Mutational analysis of a minibinder against a hemerythrin domain protein

The target was a hemerythrin HHE cation binding domain-containing protein from Micrococcales.

Target sequence: MAAQPDATFAEYLEQVRAHRAELHESVSAVDAALVEEGDRADWLQRLRTAMVELAHDFRDHVELTERPGGLYDTVRSSANRLVPAVDRLADDHTALVEDIAVAIRRLEAMPRGDVLDEVLAQVRSELGGLVERLVRHRKRGGELVHEAFAVDLGGSG

Starting minibinder sequence: MSRRFSRRLRRIFERLLRRLRRDRRRGRPSEAAIRLAFALLFFMDPDDDEEIIDSYFDALREIFAR

A model of the two together, with the target as the first chain:
Amino acid sequence: MAAQPDATFAEYLEQVRAHRAELHESVSAVDAALVEEGDRADWLQRLRTAMVELAHDFRDHVELTERPGGLYDTVRSSANRLVPAVDRLADDHTALVEDIAVAIRRLEAMPRGDVLDEVLAQVRSELGGLVERLVRHRKRGGELVHEAFAVDLGGSG
Amino acid sequence: MSRRFSRRLRRIFERLLRRLRRDRRRGRPSEAAIRLAFALLFFMDPDDDEEIIDSYFDALREIFAR
């Protein structure tokens, strides 16, 4: 019993470690691509590549948090009062997955040559907003986990 | 503001880590406590001290490897 669950938890721990680092890196890569300047075609290609990696890593984030017995179920089980807030995070996943996909389709549809400055500015604004939403989403997750634990800090015997 | 939140989360995790070590010596840590430790680590601020966070992953691995 203890040996089997310990091995299973060690494997899951490595998944958590890998996916935490991967998503952070892919969000940072998009953010960095948004502020870099240079050849327009190279810039758009770097941005497309970063967004595709972000889409992949965010789907892994969704799986890890939403799987049965995953990170969101852990919060639900620890603090029933937080269930609605966790459910809103899961709803946010649906919106973010869709918006990432839309952004990628837009980038793939852009001409390789002369792209108007107004279009580039709109792309920067849209993707910058998406990065901000992803950062905020992750912060809200941490805040909920913190709240789930705060009840355990004594005094409630 | 986010630095204060990060310090609180780290202190809570370190407290949990001490509980998990104690519980292992007494037989087994609860599955709920283990899962909550994973959730805490997953949501720690990536802009915090990554070396400290890596040490937390290592500490949990040691708990479950033995």
């Amino acid at each position: 019993m203890a040996a089997q669950p310990d091995a299973t938890f060690a494997e899951y721990l490595e998944q958590v470690r890998a996916h935490r680092a991967e998503l952070h890196e892919s969000v940072s890569a998009v953010d960095a691509a948004l502020v870099e300047e240079g050849d327009r075609a190279d810039w758009l290609q770097r941005l497309r590549t970063a967004m595709v990696e972000l889409a992949h890593d965010f789907r892994d984030h969704v799986e890890l948090t939403e799987r049965p017995g995953g990170l969101y179920d852990t919060v639900r089980s620890s603090a029933n009062r937080l269930v609605p807030a966790v459910d809103r995070l899961a709803d946010d996943h649906t919106a973010l997955v869709e918006d990432i996909a839309v952004a990628i389709r837009r980038l793939e549809a852009m001409p390789r040559g002369d792209v108007l400055d107004e279009v580039l500015a709109q792309v920067r604004s849209e993707l910058g907003g998406l990065v901000e939403r992803l950062v905020r989403h992750r912060k809200r997750g941490g805040e909920l986990v913190h709240e789930a634990f705060a009840v355990d800090l004594g005094g409630s015997g | 503001m986010s630095r204060r939140f990060s310090r609180r989360l780290r202190r809570i995790f370190e407290r949990l880590l001490r509980r998990l070590r104690r519980d292992r010596r007494r037989g087994r840590p609860s599955e709920a406590a283990i899962r909550l430790a994973f959730a805490l680590l997953f949501f720690m601020d990536p802009d915090d001290d990554e070396e400290i966070i890596d040490s937390y992953f290592d500490a949990l691995r040691e708990i479950f490897a033995r």

All structures, and all gains, losses and neutral effects, were computed rather than measured.

(1) Versus the starting design, F64L was predicted to bind far better. In binder helix 3, F64 had rested against target D6 and F9; leucine kept F9 and exchanged D6 for target L13. The smaller side chain probably fitted better because it lay between hydrophobic partners and away from a carboxylate. This mutant became the incumbent, the design on which further mutations were made.

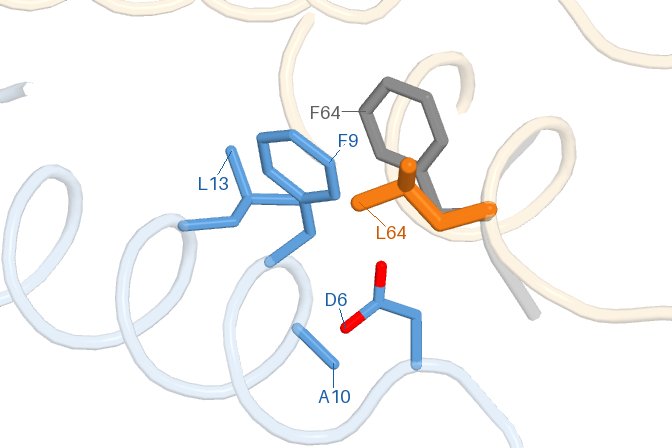
F64L beside target D6, F9, A10 and L13, with the old side chain in gray, the new one in orange and target residues in blue. In every panel, a dashed line is a polar contact in that particular model; a bond that most other predictions lack is treated as absent in the text.

(2) In mutant R35W, predicted binding was greatly diminished. R35, in binder helix 2, had touched target F9 and T74 and hydrogen-bonded to the backbone of G69. Tryptophan instead met target V75, L82, L144 and A148, and the binder shifted, its F5 leaving target E143 and H146. The new hydrophobic contacts apparently could not make up for the lost hydrogen bond and altered pose, and R35 was retained.

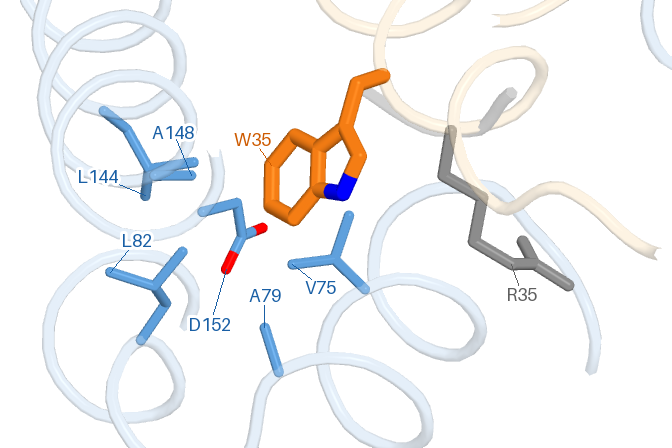
R35W, with the old binder laid onto the new pose, near target V75, L82, L144 and A148.

(3) For F42E, modelled binding deteriorated sharply relative to the incumbent. The ring of F42, in binder helix 2, had lain among target V16, R20, H61 and L71. Glutamate kept L71 and hydrogen-bonded to H61, but lost the others, and the backbone bonds from binder positions 42 and 44 to target R138 disappeared. In this background, the new polar bond seemed a poor exchange for the lost packing and anchoring. The incumbent stood.

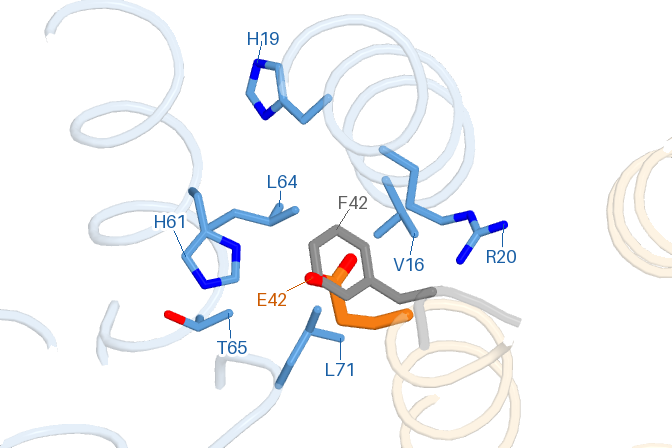
F42E among target V16, R20, H61 and L71.

(4) Versus the incumbent, L16W+L40F+L41F+F42L was predicted to bind far worse. In binder helix 1, W16 added target V145 and H146 to the existing F149 contact. In helix 2, F40 stayed on target V145, F41 replaced a backbone bond to target R20 with packing, and L42 packed only against target V16. The pose shifted, drawing binder F5 off target G142, E143 and H146. The added bulk may have displaced the binder, but no single mutation could be blamed, and none was kept.

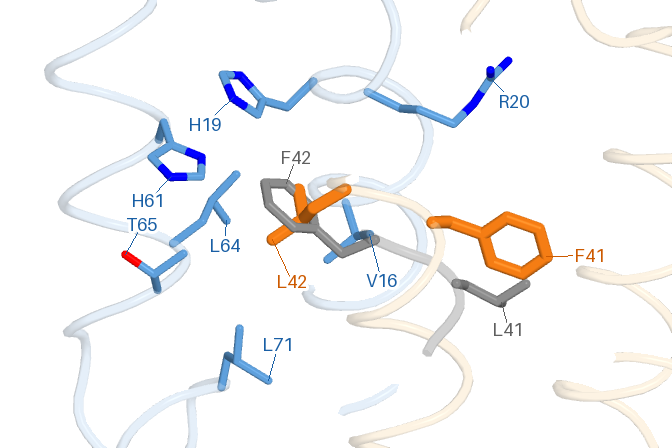
F42L and L41F near target V16, R20, H61 and L71.

(5) In mutant L40F+L41D+D47L+L64M, computed binding was greatly diminished. Binder L40 had contacted target V145, the L41 backbone had bonded to target R20, D47 in the loop had bonded to target H24, and binder L64 had met target F9 and L13. The mutant could not be placed reliably on the target, so no new contacts were available to explain the loss. The set was discarded.

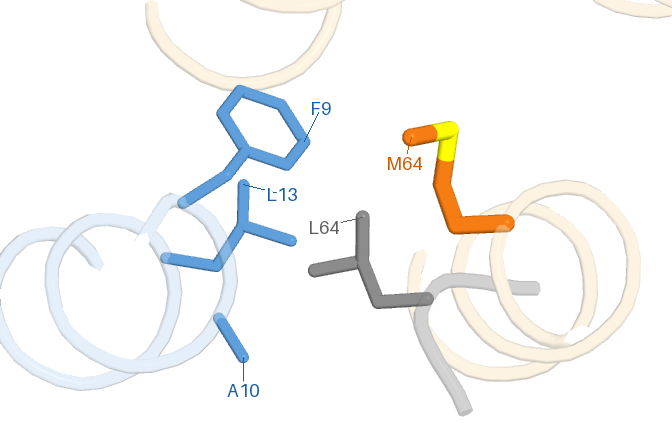
L64M beside target F9, A10 and L13.

(6) For L41V, predicted binding persisted essentially unchanged. The backbone of L41, in binder helix 2, had hydrogen-bonded to target R20. Valine only grazed target V16 and R20, while binder L40 gained target F149. The longer leucine side chain thus seemed to contribute little, although it remained in the incumbent.

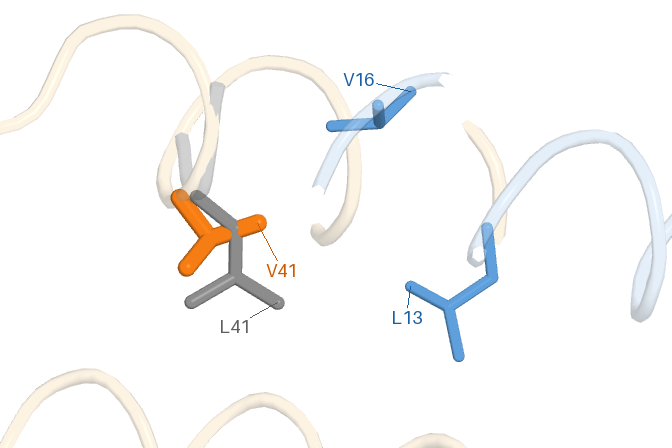
L41V near target L13 and V16.

(7) Versus the incumbent, R15Y was expected to bind about equally well. R15, in binder helix 1, had no persistent partner on the target, and tyrosine merely brushed target L153. The position was probably too peripheral for the exchange of a charge for a ring to matter, and the mutation was not adopted.

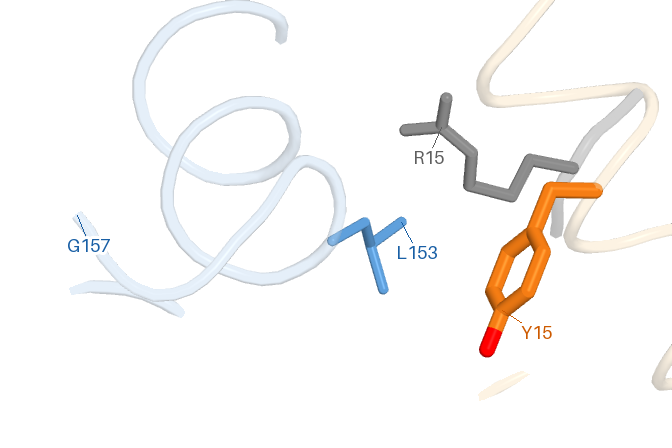
R15Y near target L153 and G157.

(8) In mutant F38W, modelled binding was greatly diminished. F38, in binder helix 2, had sat against target F9, Y12 and L13; tryptophan retained these and reached L71. Nearby, binder F42 exchanged target R20 for H19, and binder E50 formed a salt bridge with target R20. The contacts alone did not explain so large a loss, though the indole may have been too bulky for this hydrophobic site. F38 was retained.

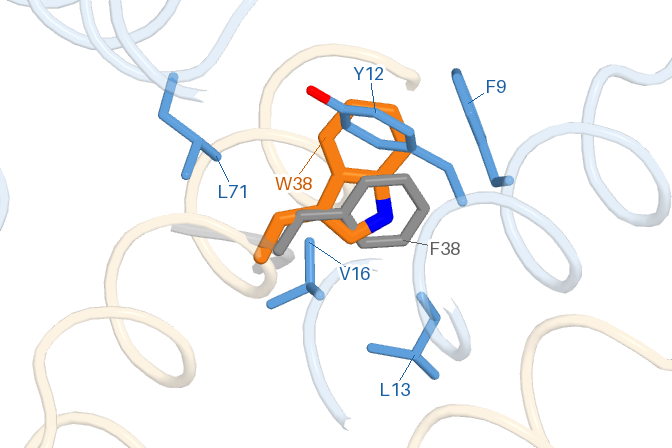
F38W among target F9, Y12, L13, V16 and L71.

(9) For E31A, computed binding stayed about level with that of the incumbent. Both glutamate and alanine, early in binder helix 2, touched target F9. This suggested that the contact needed only the part of the residue nearest the backbone, and not the carboxylate. The mutation was not carried forward.

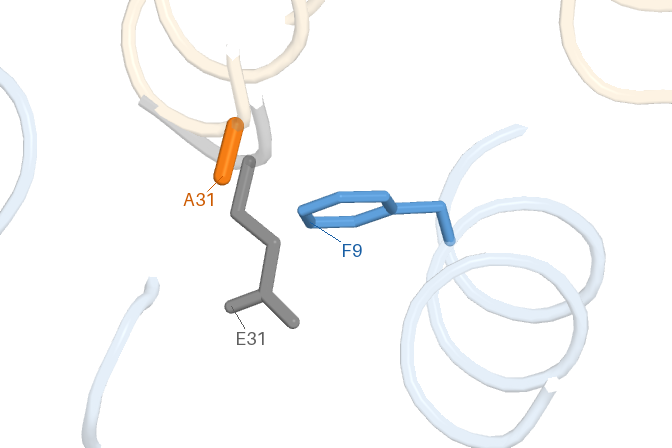
E31A beside target F9.

(10) Versus the incumbent, P29L was predicted to bind about equally well. Neither residue, in the binder loop before helix 2, made lasting contact with the target, which plausibly explained the tolerance. Binder F42 gained a contact with target H19 to no evident benefit, and the incumbent was unchanged.

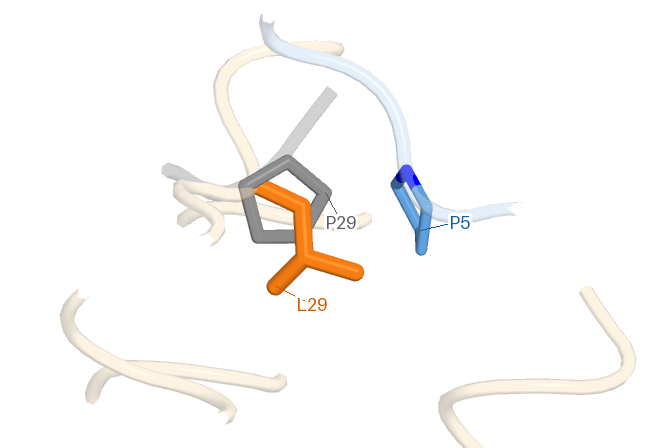
P29L near target P5.

(11) In mutant L36A, predicted binding was enhanced. Position 36, in binder helix 2, contacted target F149 both before and after the truncation, while binder L16 lost its contact with that ring. No added contact accounted for the gain; a methyl group may simply have left target F149 more room to settle against the helix. The mutant, carrying F64L+L36A, became the incumbent.

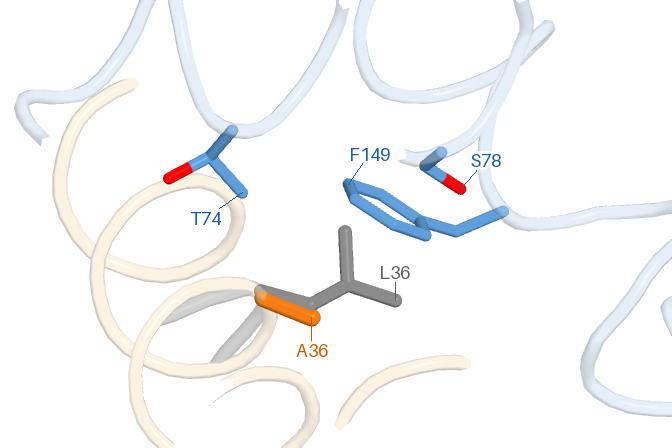
L36A near target T74, S78 and F149.

(12) For F43W, modelled binding persisted at about the incumbent's level. F43, at the end of binder helix 2, had covered target G141, G142 and V145, where the glycines leave the helix surface open. Tryptophan extended to target T65, L71, Y72 and R138 and hydrogen-bonded to the R138 backbone, while binder I12 lost target H146. The site evidently had room for a larger ring without rewarding it, and F43 stayed.

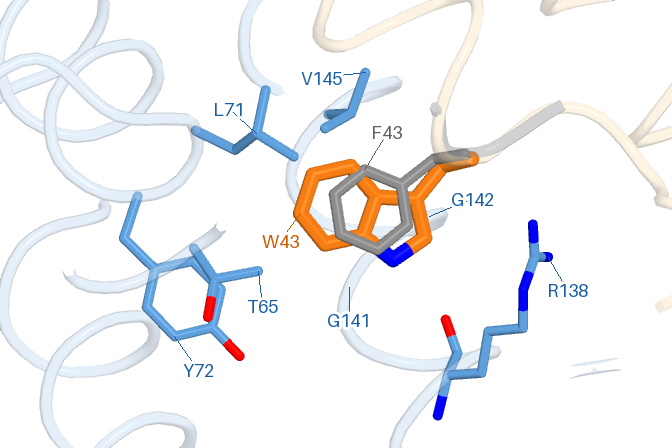
F43W among target T65, L71, Y72, R138, G141, G142 and V145.

(13) Versus the incumbent, I12A+E31F+P46Q+F57Y was predicted to bind far worse. I12, in binder helix 1, had spanned target H146, F149, A150 and L153, whereas alanine reached only A150. Binder F31 added target Q4, and binder Q46 kept target H24 but traded A21 and R138 for R20, bonding to its backbone. Binder Y57 lost target R20, and the salt bridge from binder D58 to target R17 broke. Lost hydrophobic cover at position 12 was a plausible cause, but it was not isolated. All four mutations were dropped.

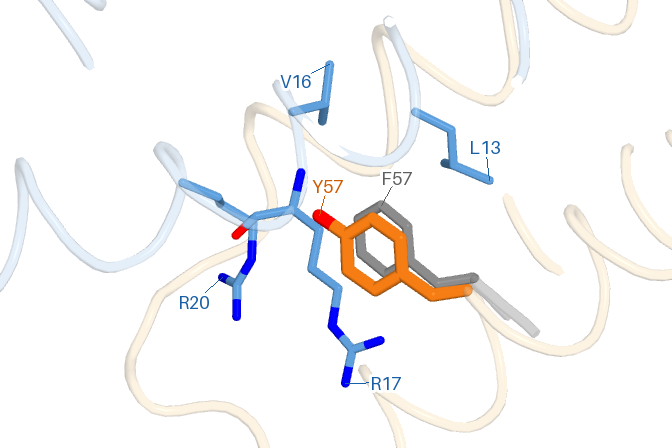
F57Y beside target L13, V16, R17 and R20.

(14) In mutant E31P, computed binding was roughly preserved. Proline touched target F9 as glutamate had, although binder R35 lost its hydrogen bond to the backbone of target G69. Proline is often tolerated near the start of a helix, and the result agreed with E31A. It also suggested that losing this bond had not alone caused the R35W penalty. The incumbent kept E31.

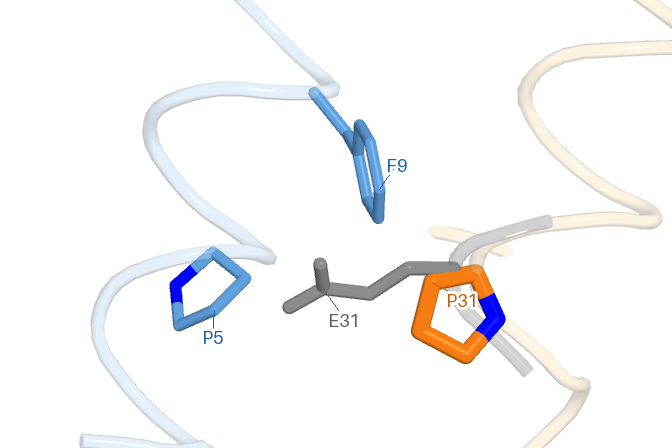
E31P near target P5 and F9.

(15) For R8M, predicted binding was essentially unchanged relative to the incumbent. R8, in binder helix 1, had both leaned on target H146 and hydrogen-bonded to it; methionine kept only the packing. A long, flexible side chain against the imidazole therefore seemed sufficient, but the mutation offered no advantage and was not kept.

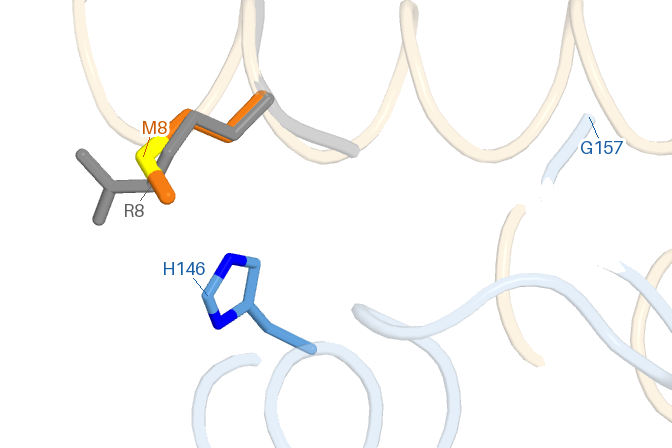
R8M near target H146 and G157.

(16) Versus the incumbent, A39E was expected to bind worse. A39, in binder helix 2, had touched target V145, and glutamate also reached target L71, T74 and F149. This placed a carboxylate in largely nonpolar surroundings, where the cost of shedding water probably outweighed the extra packing. New contacts from binder E50 and I53 to target R20 did not compensate, and A39 was retained.

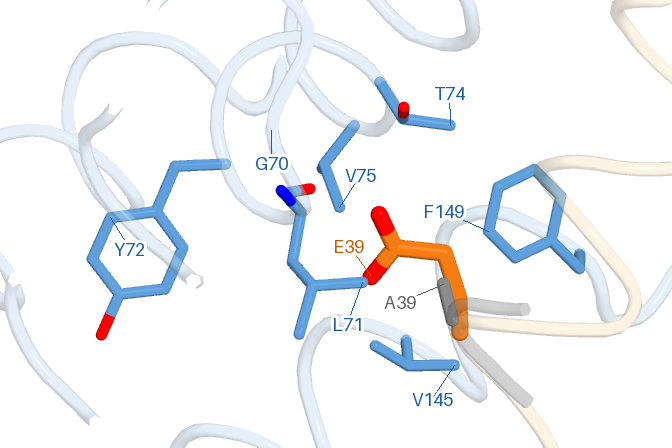
A39E among target L71, T74, V145 and F149.

(17) In mutant F57Q, modelled binding was diminished. F57, in binder helix 3, had lain across target L13, V16, R17 and R20. Glutamine hydrogen-bonded to target E14 and R17 but gave up V16 and R20, and the salt bridge with target R17 passed from binder D58 to E50. This surface appeared to favor a broad nonpolar ring over additional hydrogen bonds, and the incumbent stood.

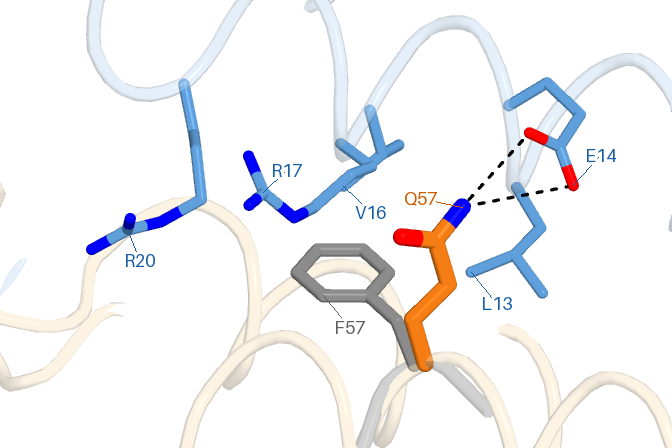
F57Q beside target L13, E14, V16, R17 and R20.

(18) For F38I+F42E+F43M+D54E, predicted binding improved relative to the incumbent. In binder helix 2, I38 kept target Y12 and L13 and exchanged F9 for V16, while M43 added target L71 and R138 to the patch around G141, G142 and V145. Binder E42 lost target R20 and H61 but lay against target V16, L64 and L71, and it kept the backbone bond to R138 that F42E alone had lost. In helix 3, E54 maintained the salt bridge to target R17, though binder D58 lost its own. Slimmer neighbors may have allowed glutamate to settle without disturbing the backbone, but L36A was also present by then, and no mutation could be credited individually. All four entered the new incumbent.

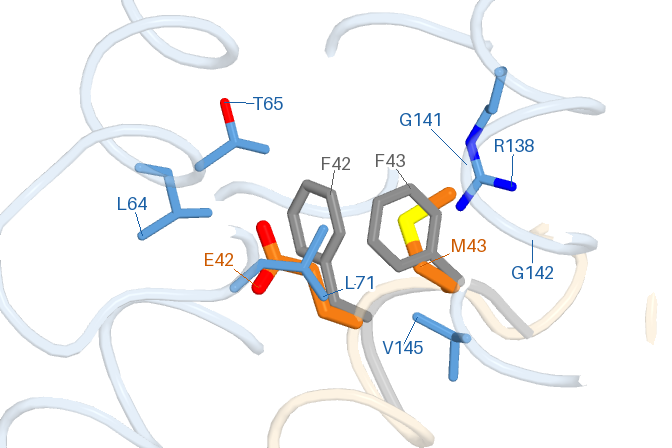
F42E and F43M among target L64, L71, R138, G141, G142 and V145.

(19) Versus the incumbent, I53S was predicted to bind worse. I53, in binder helix 3, had only skimmed target R20, whereas serine hydrogen-bonded to it. Binder P46 moved from target R138 to R20, binder E42 lost target L64, and binder F57 lost target V16. Isoleucine may therefore have supported the surrounding packing despite its slight direct contact, and it was retained.

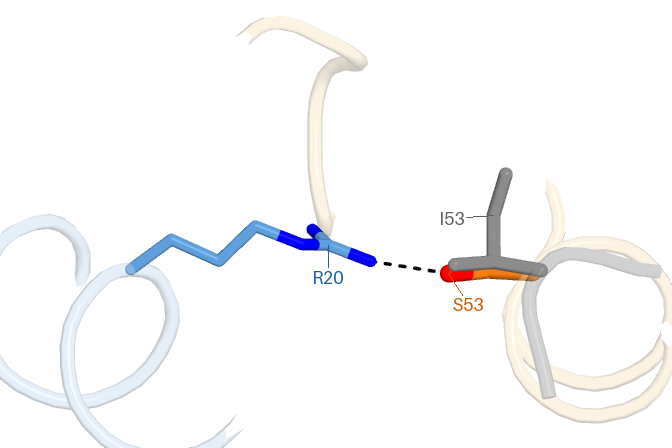
I53S beside target R20.

The best design overall was mutant 18, which carried L36A+F38I+F42E+F43M+D54E+F64L. It was predicted to bind far better than the starting design, and its interface was modelled with confidence.

Final sequence: MSRRFSRRLRRIFERLLRRLRRDRRRGRPSEAAIRAAIALLEMMDPDDDEEIIESYFDALREILAR

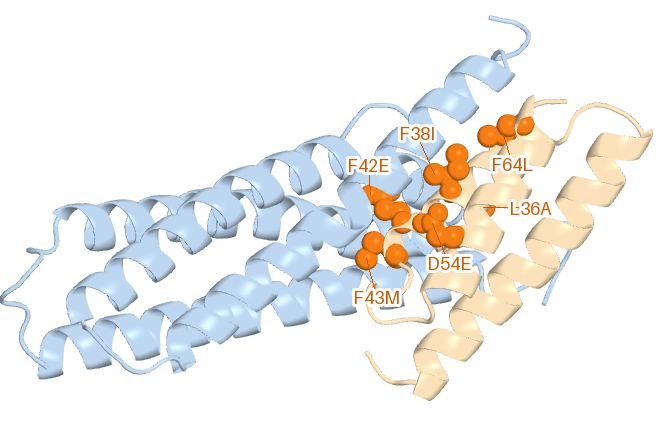
The whole final complex, with the target in pale blue, the binder in pale orange and the side chains that differ from the start as orange spheres.

Taken together, the predictions favored moderately sized hydrophobic side chains against target F9, Y12, L13 and V16, supplied by binder I38, L60 and L64, with a phenylalanine ring at position 57 and isoleucine nearby at 53. Facing target F149 and L71, they favored alanine at binder positions 36 and 39. The patch at target G141, G142 and V145 accepted methionine or an aromatic residue at binder position 43, while binder F5, L9 and I12 covered the surface around target H146. Position 42 suited phenylalanine, or glutamate in the combination that included I38 and M43. The favored polar contacts were backbone bonds from binder positions 41, 42 and 44 to target R20 and R138, arginine at 35 near target G69, an acid at 54 opposite target R17, and arginine at 61 opposite target E14.

Binder positions 8, 15, 29, 31 and 41 tolerated the single mutations tried. The predictions disfavored tryptophan at 35 or 38, glutamate at 39, glutamate introduced alone at 42, and the polar replacements tried at 53 and 57. Extra contacts or hydrogen bonds did not reliably improve predicted binding, and a mutation that was costly alone could still belong to a favorable combination.